# Mutating a nanobody against a BrnT family toxin

The target was a bacterial toxin of the BrnT family: MVKQHWIDHAIFKWDEAKAESNRRKHGVGFEQAVSAFDDPCALVRYDAAHSQEEDRFHLLGMVGTTLVLLVVFTEQDVIRIISARKATRQEVRYYERHR

The starting binder was a nanobody (VHH): QVQLVESGGGLVQAGGSLRLSCAASGASVSLGSVTWFRQAPGKEREFVAAVNVILGRTTYLPSVKGRFTISRDNAKNTVYLQMSSLKPEDTAVYYCGGSVRLGISRNGDYDYWGQGTQVTVSS

Structure prediction before any mutation:
């Protein structure tokens, strides 16, 4: 099952089974992960090794005032969320260094 | 680390078109946002257009809105500024600025800058 979400004319999609698995494994919902894309300080890395048919990216972005997430997603016509997890301590330090 | 190189400037008649390119190279760090600025002789640097590389959010200087279009090609790590209906007042050196952050800054708070490309619009 595919779920859609809108933010600033961007369409977000994900597989509902992956979203549920991700919530069990990482305690992070994909709706929550969408909010990280509104962080003006979010950092992006292009994953060239996995960008064969769709551009794949890693986003390191804050939700609310304290939670930093790492979000893996692809982008072509729409943004498809693949996974999301809490940033590691090293990733948080990297994020704060570039803030 | 990241090098930004502008190209596509030149001399063009009023009403004409040019396409500027801002190519990023030399580093594994991706840019989250890219902004074009311009500066005419004796004037302050002026924001022209910006794009958020992921969400595709764009912002334009009001005087260029509808005439200029900013776009991206992530595979080539390049951002373009398509300029149409050019006017003599568009004459300037055009610079691209890049940030690792997604946020767009109108103040020129960017991590990387290009050297600029001259655009001259004759009447």
């Amino acid at each position: 099952m595919v779920k859609q979400h809108w933010i600033d004319h961007a369409i977000f999609k994900w597989d509902e089974a992956k979203a549920e698995s991700n919530r069990r494994k990482h305690g992070v919902g994909f709706e929550q992960a969408v909010s990280a894309f509104d962080d003006p300080c979010a950092l992006v890395r292009y994953d060239a090794a996995h960008s064969q048919e769709e551009d794949r990216f890693h986003l390191l972005g804050m939700v609310g005032t304290t939670l930093v997430l790492l979000v893996v997603f692809t982008e072509q016509d729409v943004i498809r969320i693949i996974s999301a997890r809490k940033a590691t301590r090293q990733e948080v330090r990297y994020y704060e260094r570039h803030r | 680390q990241v090098q930004l190189v502008e190209s596509g400037g030149g001399l063009v008649q009023a009403g004409g078109s040019l396409r500027l390119s801002c190519a990023a190279s030399g580093a594994s760090v991706s840019l989250g946002s890219v902004t074009w600025f311009r500066q005419a002789p004796g004037k302050e640097r002026e924001f022209v257009a910006a794009v958020n590389v992921i969400l595709g959010r764009t912002t334009y200087l009001p005087s260029v809105k509808g005439r200029f279009t900013i776009s991206r090609d992530n595979a080539k790590n390049t951002v373009y500024l398509q300029m149409s209906s050019l006017k003599p007042e568009d004459t300037a050196v055009y610079y691209c600025g890049g940030s690792v952050r997604l946020g767009i800054s109108r103040n020129g708070d960017y991590d990387y800058w290009g050297q600029g490309t001259q655009v001259t619009v004759s009447s």

Residues are numbered sequentially along each chain, not by an antibody scheme, and all mutations were in the binder. The structures and binding changes were computed, not measured.

The site combined a hydrophobic patch on the target (Phe37, Val44, Phe57, Phe73) with exposed backbone running from its Pro40 loop into a strand. The binder's CDR2 met the patch, CDR3 hydrogen-bonded to the loop, and CDR1 lay by target Arg45 and Tyr46. Each mutant was made from, and compared with, the best design so far, called the incumbent.

## Valine 100 to phenylalanine, leucine 102 to tyrosine

In CDR3, Val100 packed against target Leu43 and His98. Leu102 touched target Ala42 and Val44 and made backbone hydrogen bonds to Pro40 and Ala42. Predicted binding was judged worse, and the starting design stayed. No reliable bound structure emerged. The rings may have been too bulky for a loop lying so close to the target.

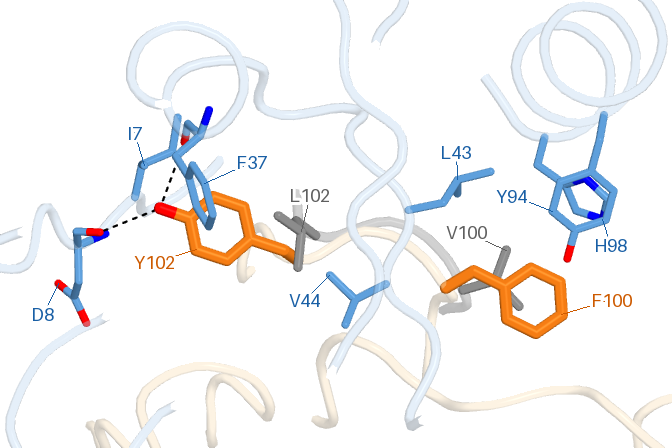
Leucine 102 to tyrosine and valine 100 to phenylalanine near target Phe37, Leu43, Val44 and His98, with old side chains gray, new ones orange and target residues blue. In every panel, a dashed line is a polar contact in that particular model; the text goes by what most predictions agree on, which may be fewer bonds.

## Serine 28 to glycine

Ser28, in CDR1, had no consistent target contact. Predicted binding held steady, so the mutation was not kept. Glycine only grazed target Arg45, suggesting that the serine side chain had contributed little.

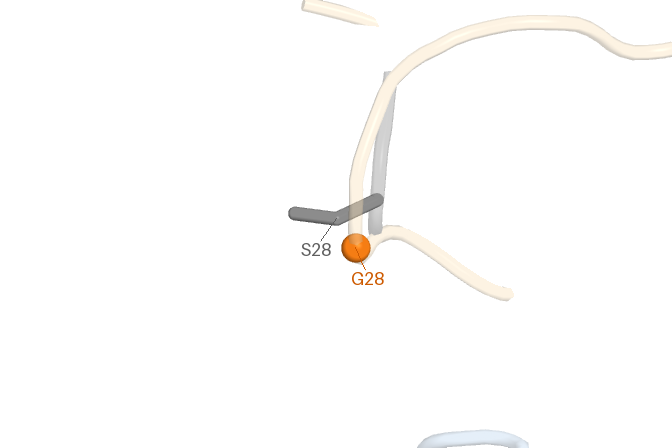
Serine 28 to glycine, with no target residue close enough to draw.

## Serine 28 to threonine, arginine 57 to isoleucine, serine 99 to asparagine

These residues, one from each CDR, all lacked steady target contacts. The mutant was expected to grip less tightly and was discarded. It could not be placed confidently, and the old contacts offered no explanation.

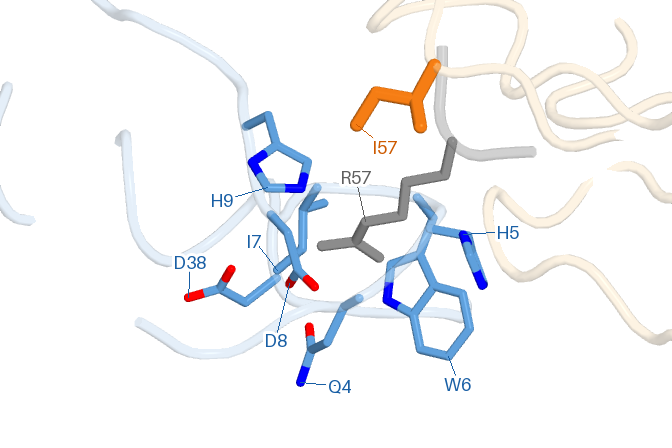
Arginine 57 to isoleucine near target Ile7, Asp8, His9 and Asp38.

## Serine 28 to glycine, arginine 57 to glutamine, arginine 101 to lysine

Only Arg101, in CDR3, had engaged the target, touching Cys41 and hydrogen-bonding to the backbone of His98. With these mutations, modelled binding improved, and the mutant became the incumbent.

Lys101 kept the positive charge and packed against target Cys41 and Leu43, without the hydrogen bond. Gly28 and Gln57 made no steady contacts. Since Gly28 alone had been neutral, the gain probably involved one or both of the other mutations.

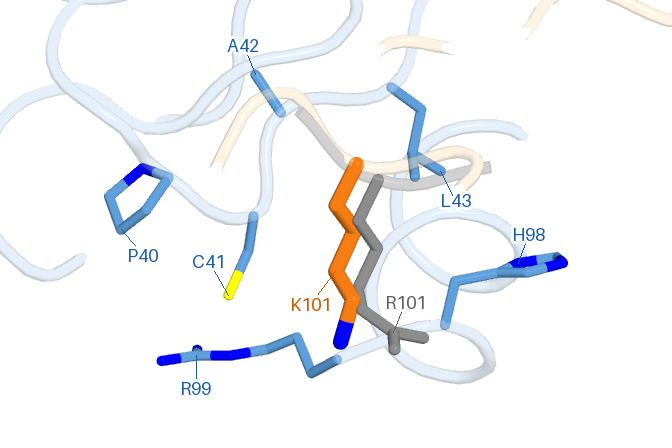
Arginine 101 to lysine near target Cys41, Leu43, His98 and Arg99.

## Leucine 55 to lysine, leucine 102 to glycine, isoleucine 104 to phenylalanine

Leu55, in CDR2, rested on target Phe37. Leu102 packed on target Ala42 and Val44 and bonded to the loop backbone, while Ile104 had no steady partner. The mutant compared unfavorably in predicted binding and was dropped. No dependable pose was found, plausibly because both leucines' hydrophobic packing had been removed at once.

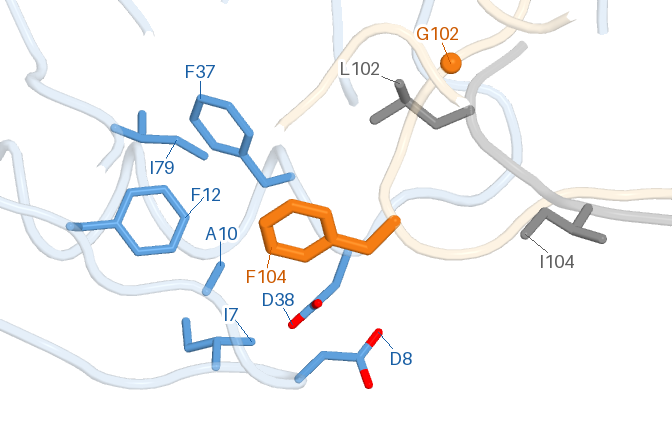
Leucine 102 to glycine and isoleucine 104 to phenylalanine, with target Ile7, Phe12, Phe37 and Asp38.

## Glutamine 57 to isoleucine

Binder Gln57, in CDR2, had no regular partner. The mutation was harmful to predicted binding and was rejected. As with the earlier Ile57 mutant, the pose was uncertain. Contacts did not explain this, though a branched hydrophobic residue may have suited the polar surroundings poorly.

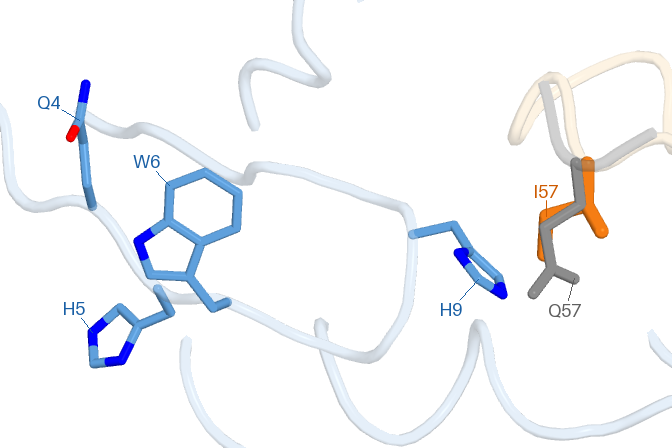
Glutamine 57 to isoleucine near target Gln4, His5, Trp6 and His9.

## Isoleucine 54 to tryptophan, leucine 102 to methionine

Ile54, in CDR2, sat on target Phe37, Val44, Phe57 and Phe73, while Leu102 lay against target Ala42 and Val44. Predicted binding was judged better, and both mutations were carried forward.

Trp54 covered target Val44, Phe57, Phe73 and Glu75. Met102 reached target Phe37 and Ala42 and kept the backbone bonds. Binder Leu55 gained target Phe12, although binder Ser30 lost Arg45 and Tyr46. A broad ring and a flexible chain may together have filled the patch better.

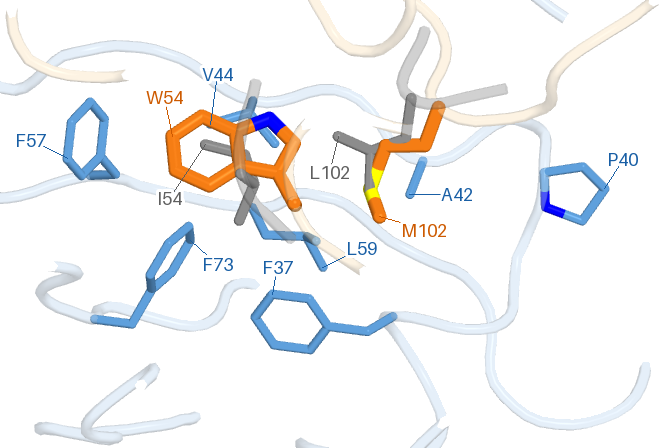
Isoleucine 54 to tryptophan and leucine 102 to methionine by target Phe37, Ala42, Val44, Phe57 and Phe73.

## Serine 30 to alanine

Ser30, in CDR1, now touched only target Val44. Computed binding improved greatly, giving a new incumbent.

Ala30 packed against target Arg45, Tyr46 and Phe57. In CDR3, Val100 traded its contact with target Leu43 for a backbone hydrogen bond to Val44, and Lys101 picked up Leu43. Met102 reached target Leu59 but lost its bond to Pro40. Burying a hydroxyl is costly unless it is well paired, so removing it probably let the binder settle closer to the strand.

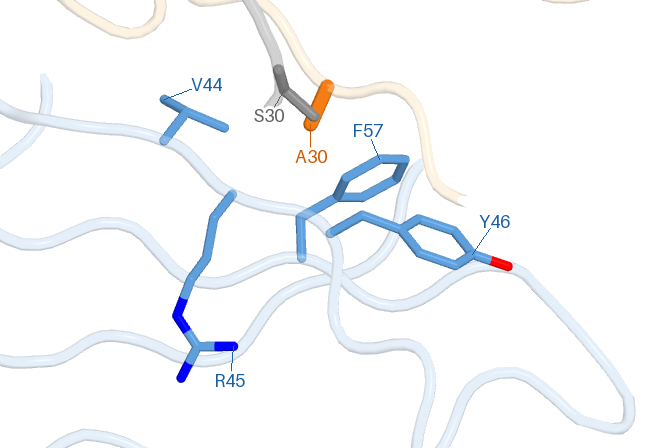
Serine 30 to alanine beside target Val44, Arg45, Tyr46 and Phe57.

## Tryptophan 54 to isoleucine

Trp54 spanned target Val44, Phe57, Phe73 and Glu75. The mutant was predicted to grip far less tightly, so tryptophan stayed.

Ile54 touched target Phe37, Val44 and Phe73. Its neighbor Leu55 lost its packing on target Ile7 and its backbone bond to His9. In this background, the large ring apparently helped hold CDR2 against that part of the target.

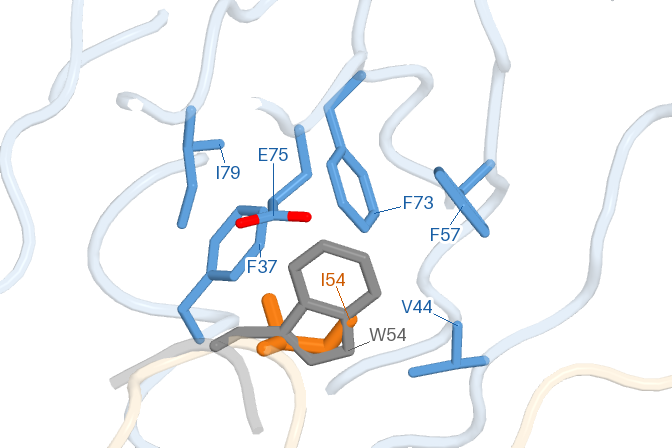
Tryptophan 54 to isoleucine among target Phe37, Val44, Phe57, Phe73 and Glu75.

## Alanine 30 to serine, tryptophan 54 to isoleucine, aspartate 109 to glutamate

Ala30 met target Arg45, Tyr46 and Phe57, Trp54 covered the patch, and Asp109 in CDR3 had no steady contact. With these mutations, modelled binding weakened sharply, and the incumbent stood.

Ser30 hydrogen-bonded to the backbone of target Tyr46 but lost Phe57, and Glu109 found no partner. Ile54 stayed on the patch, but binder Leu55 again lost target Ile7 and His9, and Met102 lost Phe37. Both reversions had been unfavorable in single-mutation comparisons, so both probably contributed.

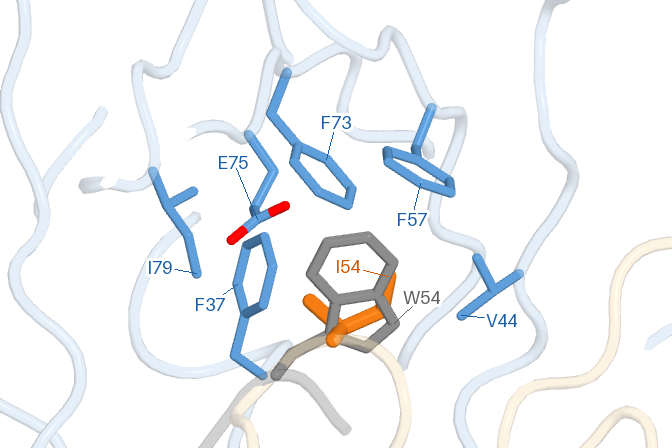
Tryptophan 54 to isoleucine with target Phe37, Val44, Phe57, Phe73 and Ile79.

## Leucine 55 to lysine

Leu55 nestled among target Ile7, Phe12 and Phe37, its backbone bonded to His9. Predicted binding came out below the incumbent's, and leucine was retained.

Lys55 kept target Phe37 and formed a salt bridge with Asp38, but lost the rest. Binder Gln57 also lost its hold on target Asp8. The charge pair evidently did not repay the lost hydrophobic packing and hydrogen bonds.

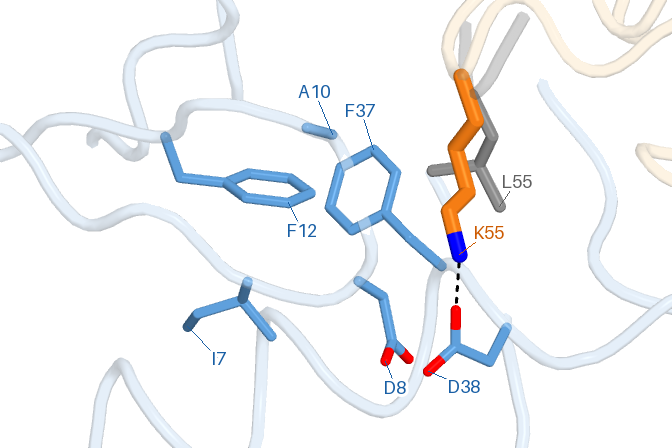
Leucine 55 to lysine near target Ile7, Phe12, Phe37 and Asp38.

## Glycine 28 to threonine, tryptophan 54 to isoleucine, methionine 102 to leucine

Gly28 brushed target Tyr46, Trp54 lay on the patch, and Met102 packed on target Phe37, Ala42, Val44 and Leu59. The combination was very harmful to computed binding and was set aside.

Leu102 reproduced methionine's contacts, and Thr28 only skimmed target Arg45 and Tyr46. Ile54 made the same contacts as in its single mutant, and binder Leu55 lost target Ile7, His9 and Phe12. Losing tryptophan could have sufficed to explain the drop.

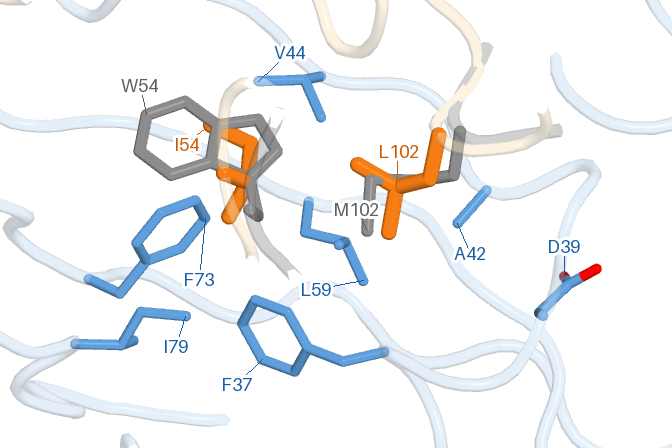
Methionine 102 to leucine and tryptophan 54 to isoleucine by target Phe37, Ala42, Val44, Leu59 and Phe73.

## Serine 33 to valine, tryptophan 54 to isoleucine, glutamine 57 to arginine

Ser33, in CDR1, had no steady contact, Trp54 occupied the patch, and Gln57 packed on and hydrogen-bonded to target Asp8. Predicted binding was judged better, and this mutant became the incumbent.

Arg57 formed salt bridges with target Asp8 and Asp38, while Ile54 packed on target Phe37, Val44, Phe73 and Ile79. Binder Leu55 lost its bond to target His9 but kept Ile7. Because Ile54 alone had been costly, Arg57, Val33 or both must have compensated. Arginine may have anchored CDR2 in tryptophan's place, though Val33, still without a steady contact, could have acted indirectly. Arg57 had lacked partners in the starting design, so its role seemed to depend on context.

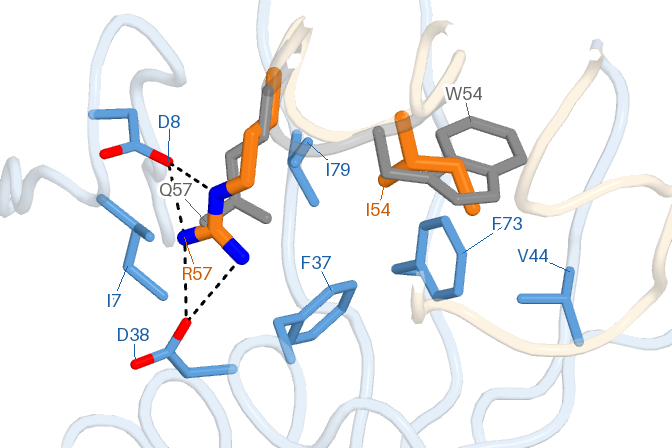
Tryptophan 54 to isoleucine and glutamine 57 to arginine with target Asp8, Phe37, Asp38, Val44 and Ile79.

## Arginine 57 to serine, valine 100 to glutamine, glycine 103 to valine

Arg57 bridged target Asp8 and Asp38, while Val100 and Gly103 made backbone bonds to target Val44 and Pro40, respectively. Modelled binding deteriorated severely, and none of the mutations was kept.

Gln100 and Val103 preserved those bonds and added contacts with the same partners, but Ser57 only grazed target Asp8 and His9. Binder Ile54, Leu55 and Met102 lost target Ile79, Phe12 and Phe37, respectively. The missing salt bridges were a likely cause, though not tested separately.

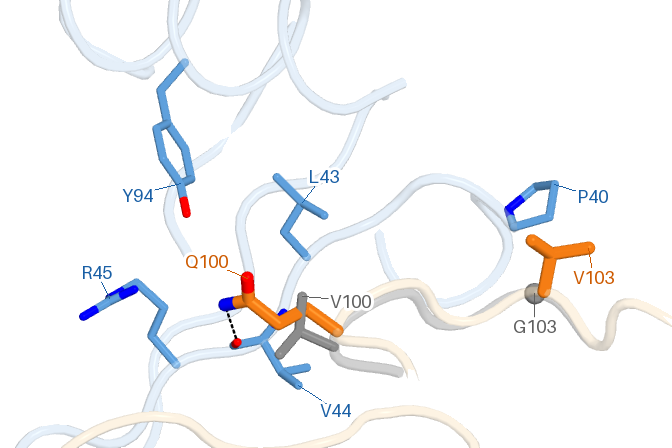
Valine 100 to glutamine and glycine 103 to valine by target Pro40, Leu43, Val44 and Arg45.

## Glycine 28 to alanine, glycine 32 to arginine

These CDR1 glycines lightly touched target Tyr46 and Val44, respectively. The mutant was expected to hold the target much more loosely and was rejected.

Ala28 made no steady contact, while Arg32 packed on target Val44 and paired with Glu75. Despite some gains nearby, binder Ala30 lost target Tyr46 and Phe57, and Leu55 lost Phe12. The long arginine may have pushed CDR1 out of its close fit.

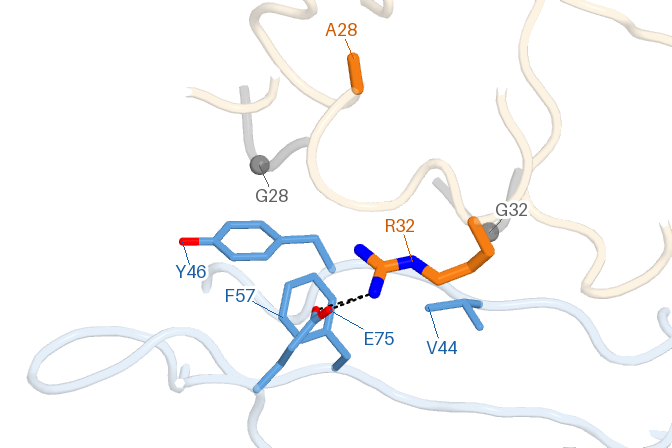
Glycine 32 to arginine and glycine 28 to alanine near target Val44, Tyr46, Phe57 and Glu75.

## Isoleucine 54 to valine, leucine 55 to phenylalanine, arginine 57 to threonine

Ile54 sat on the patch, Leu55 touched target Ile7, Ala10, Phe12 and Phe37, and Arg57 paired with target Asp8 and Asp38. With these mutations, predicted binding fell steeply, and the incumbent remained. No trustworthy pose was obtained. Reshaping both hydrophobic anchors while removing the charge probably disrupted CDR2's fit.

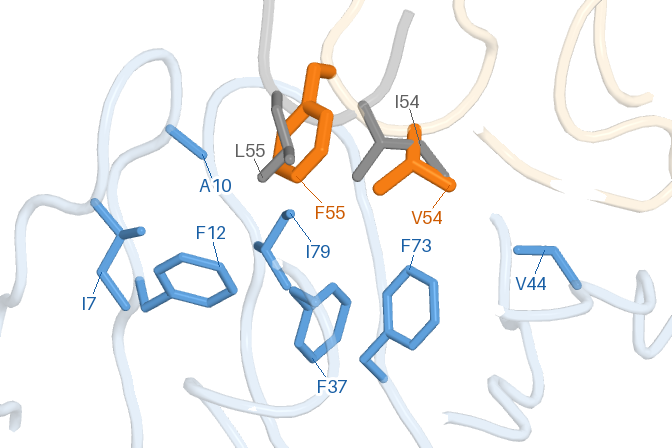
Isoleucine 54 to valine and leucine 55 to phenylalanine among target Ile7, Phe12, Phe37, Val44 and Phe73.

## The final design

The best design overall was the last incumbent: QVQLVESGGGLVQAGGSLRLSCAASGAGVALGVVTWFRQAPGKEREFVAAVNVILGRTTYLPSVKGRFTISRDNAKNTVYLQMSSLKPEDTAVYYCGGSVKMGISRNGDYDYWGQGTQVTVSS

It differed from the start by Gly28, Ala30, Val33, Lys101 and Met102, with positions 54 and 57 back at their original residues. Its predicted binding was far better than the starting design's, and its interface was modelled with confidence.

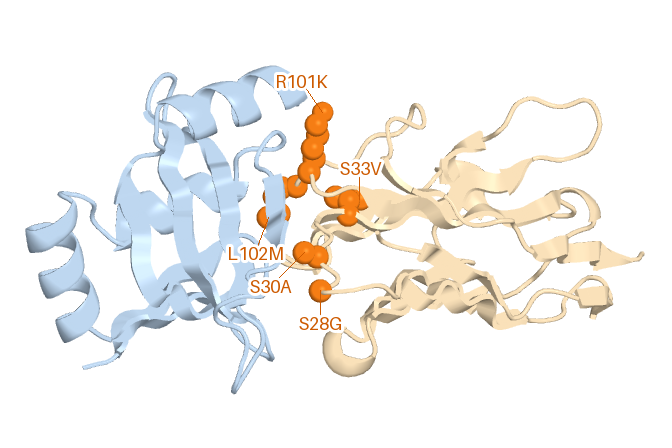
The final complex, with the target pale blue, the binder pale orange and side chains that differ from the start as orange spheres.

## What this target wants from a binder

The predictions favored hydrophobic cover around target Phe37 and Val44, supplied by binder positions 54, 55 and 102. Leucine suited 55, and methionine served at 102, though it was never shown to beat leucine alone. Position 54 favored tryptophan when accompanied by Ser33 and Gln57, but did well as isoleucine with Val33 and Arg57, the arginine pairing with target Asp8 and Asp38.

The clearest single gain came from a small, nonpolar alanine at binder position 30, against the target's Arg45–Tyr46 strand. In CDR3, the favored design used the backbones of residues 100, 102 and 103 to bond to target Val44, Ala42 and Pro40, with Lys101 lying by target Leu43 and His98.

The predictions disfavored lysine at binder position 55 and isoleucine at 57. Combinations that put rings at 100 and 102, enlarged the CDR1 glycines or shortened Arg57 also fared poorly. A new salt bridge or hydrogen bond was no guarantee of better predicted binding when it came at the expense of existing packing.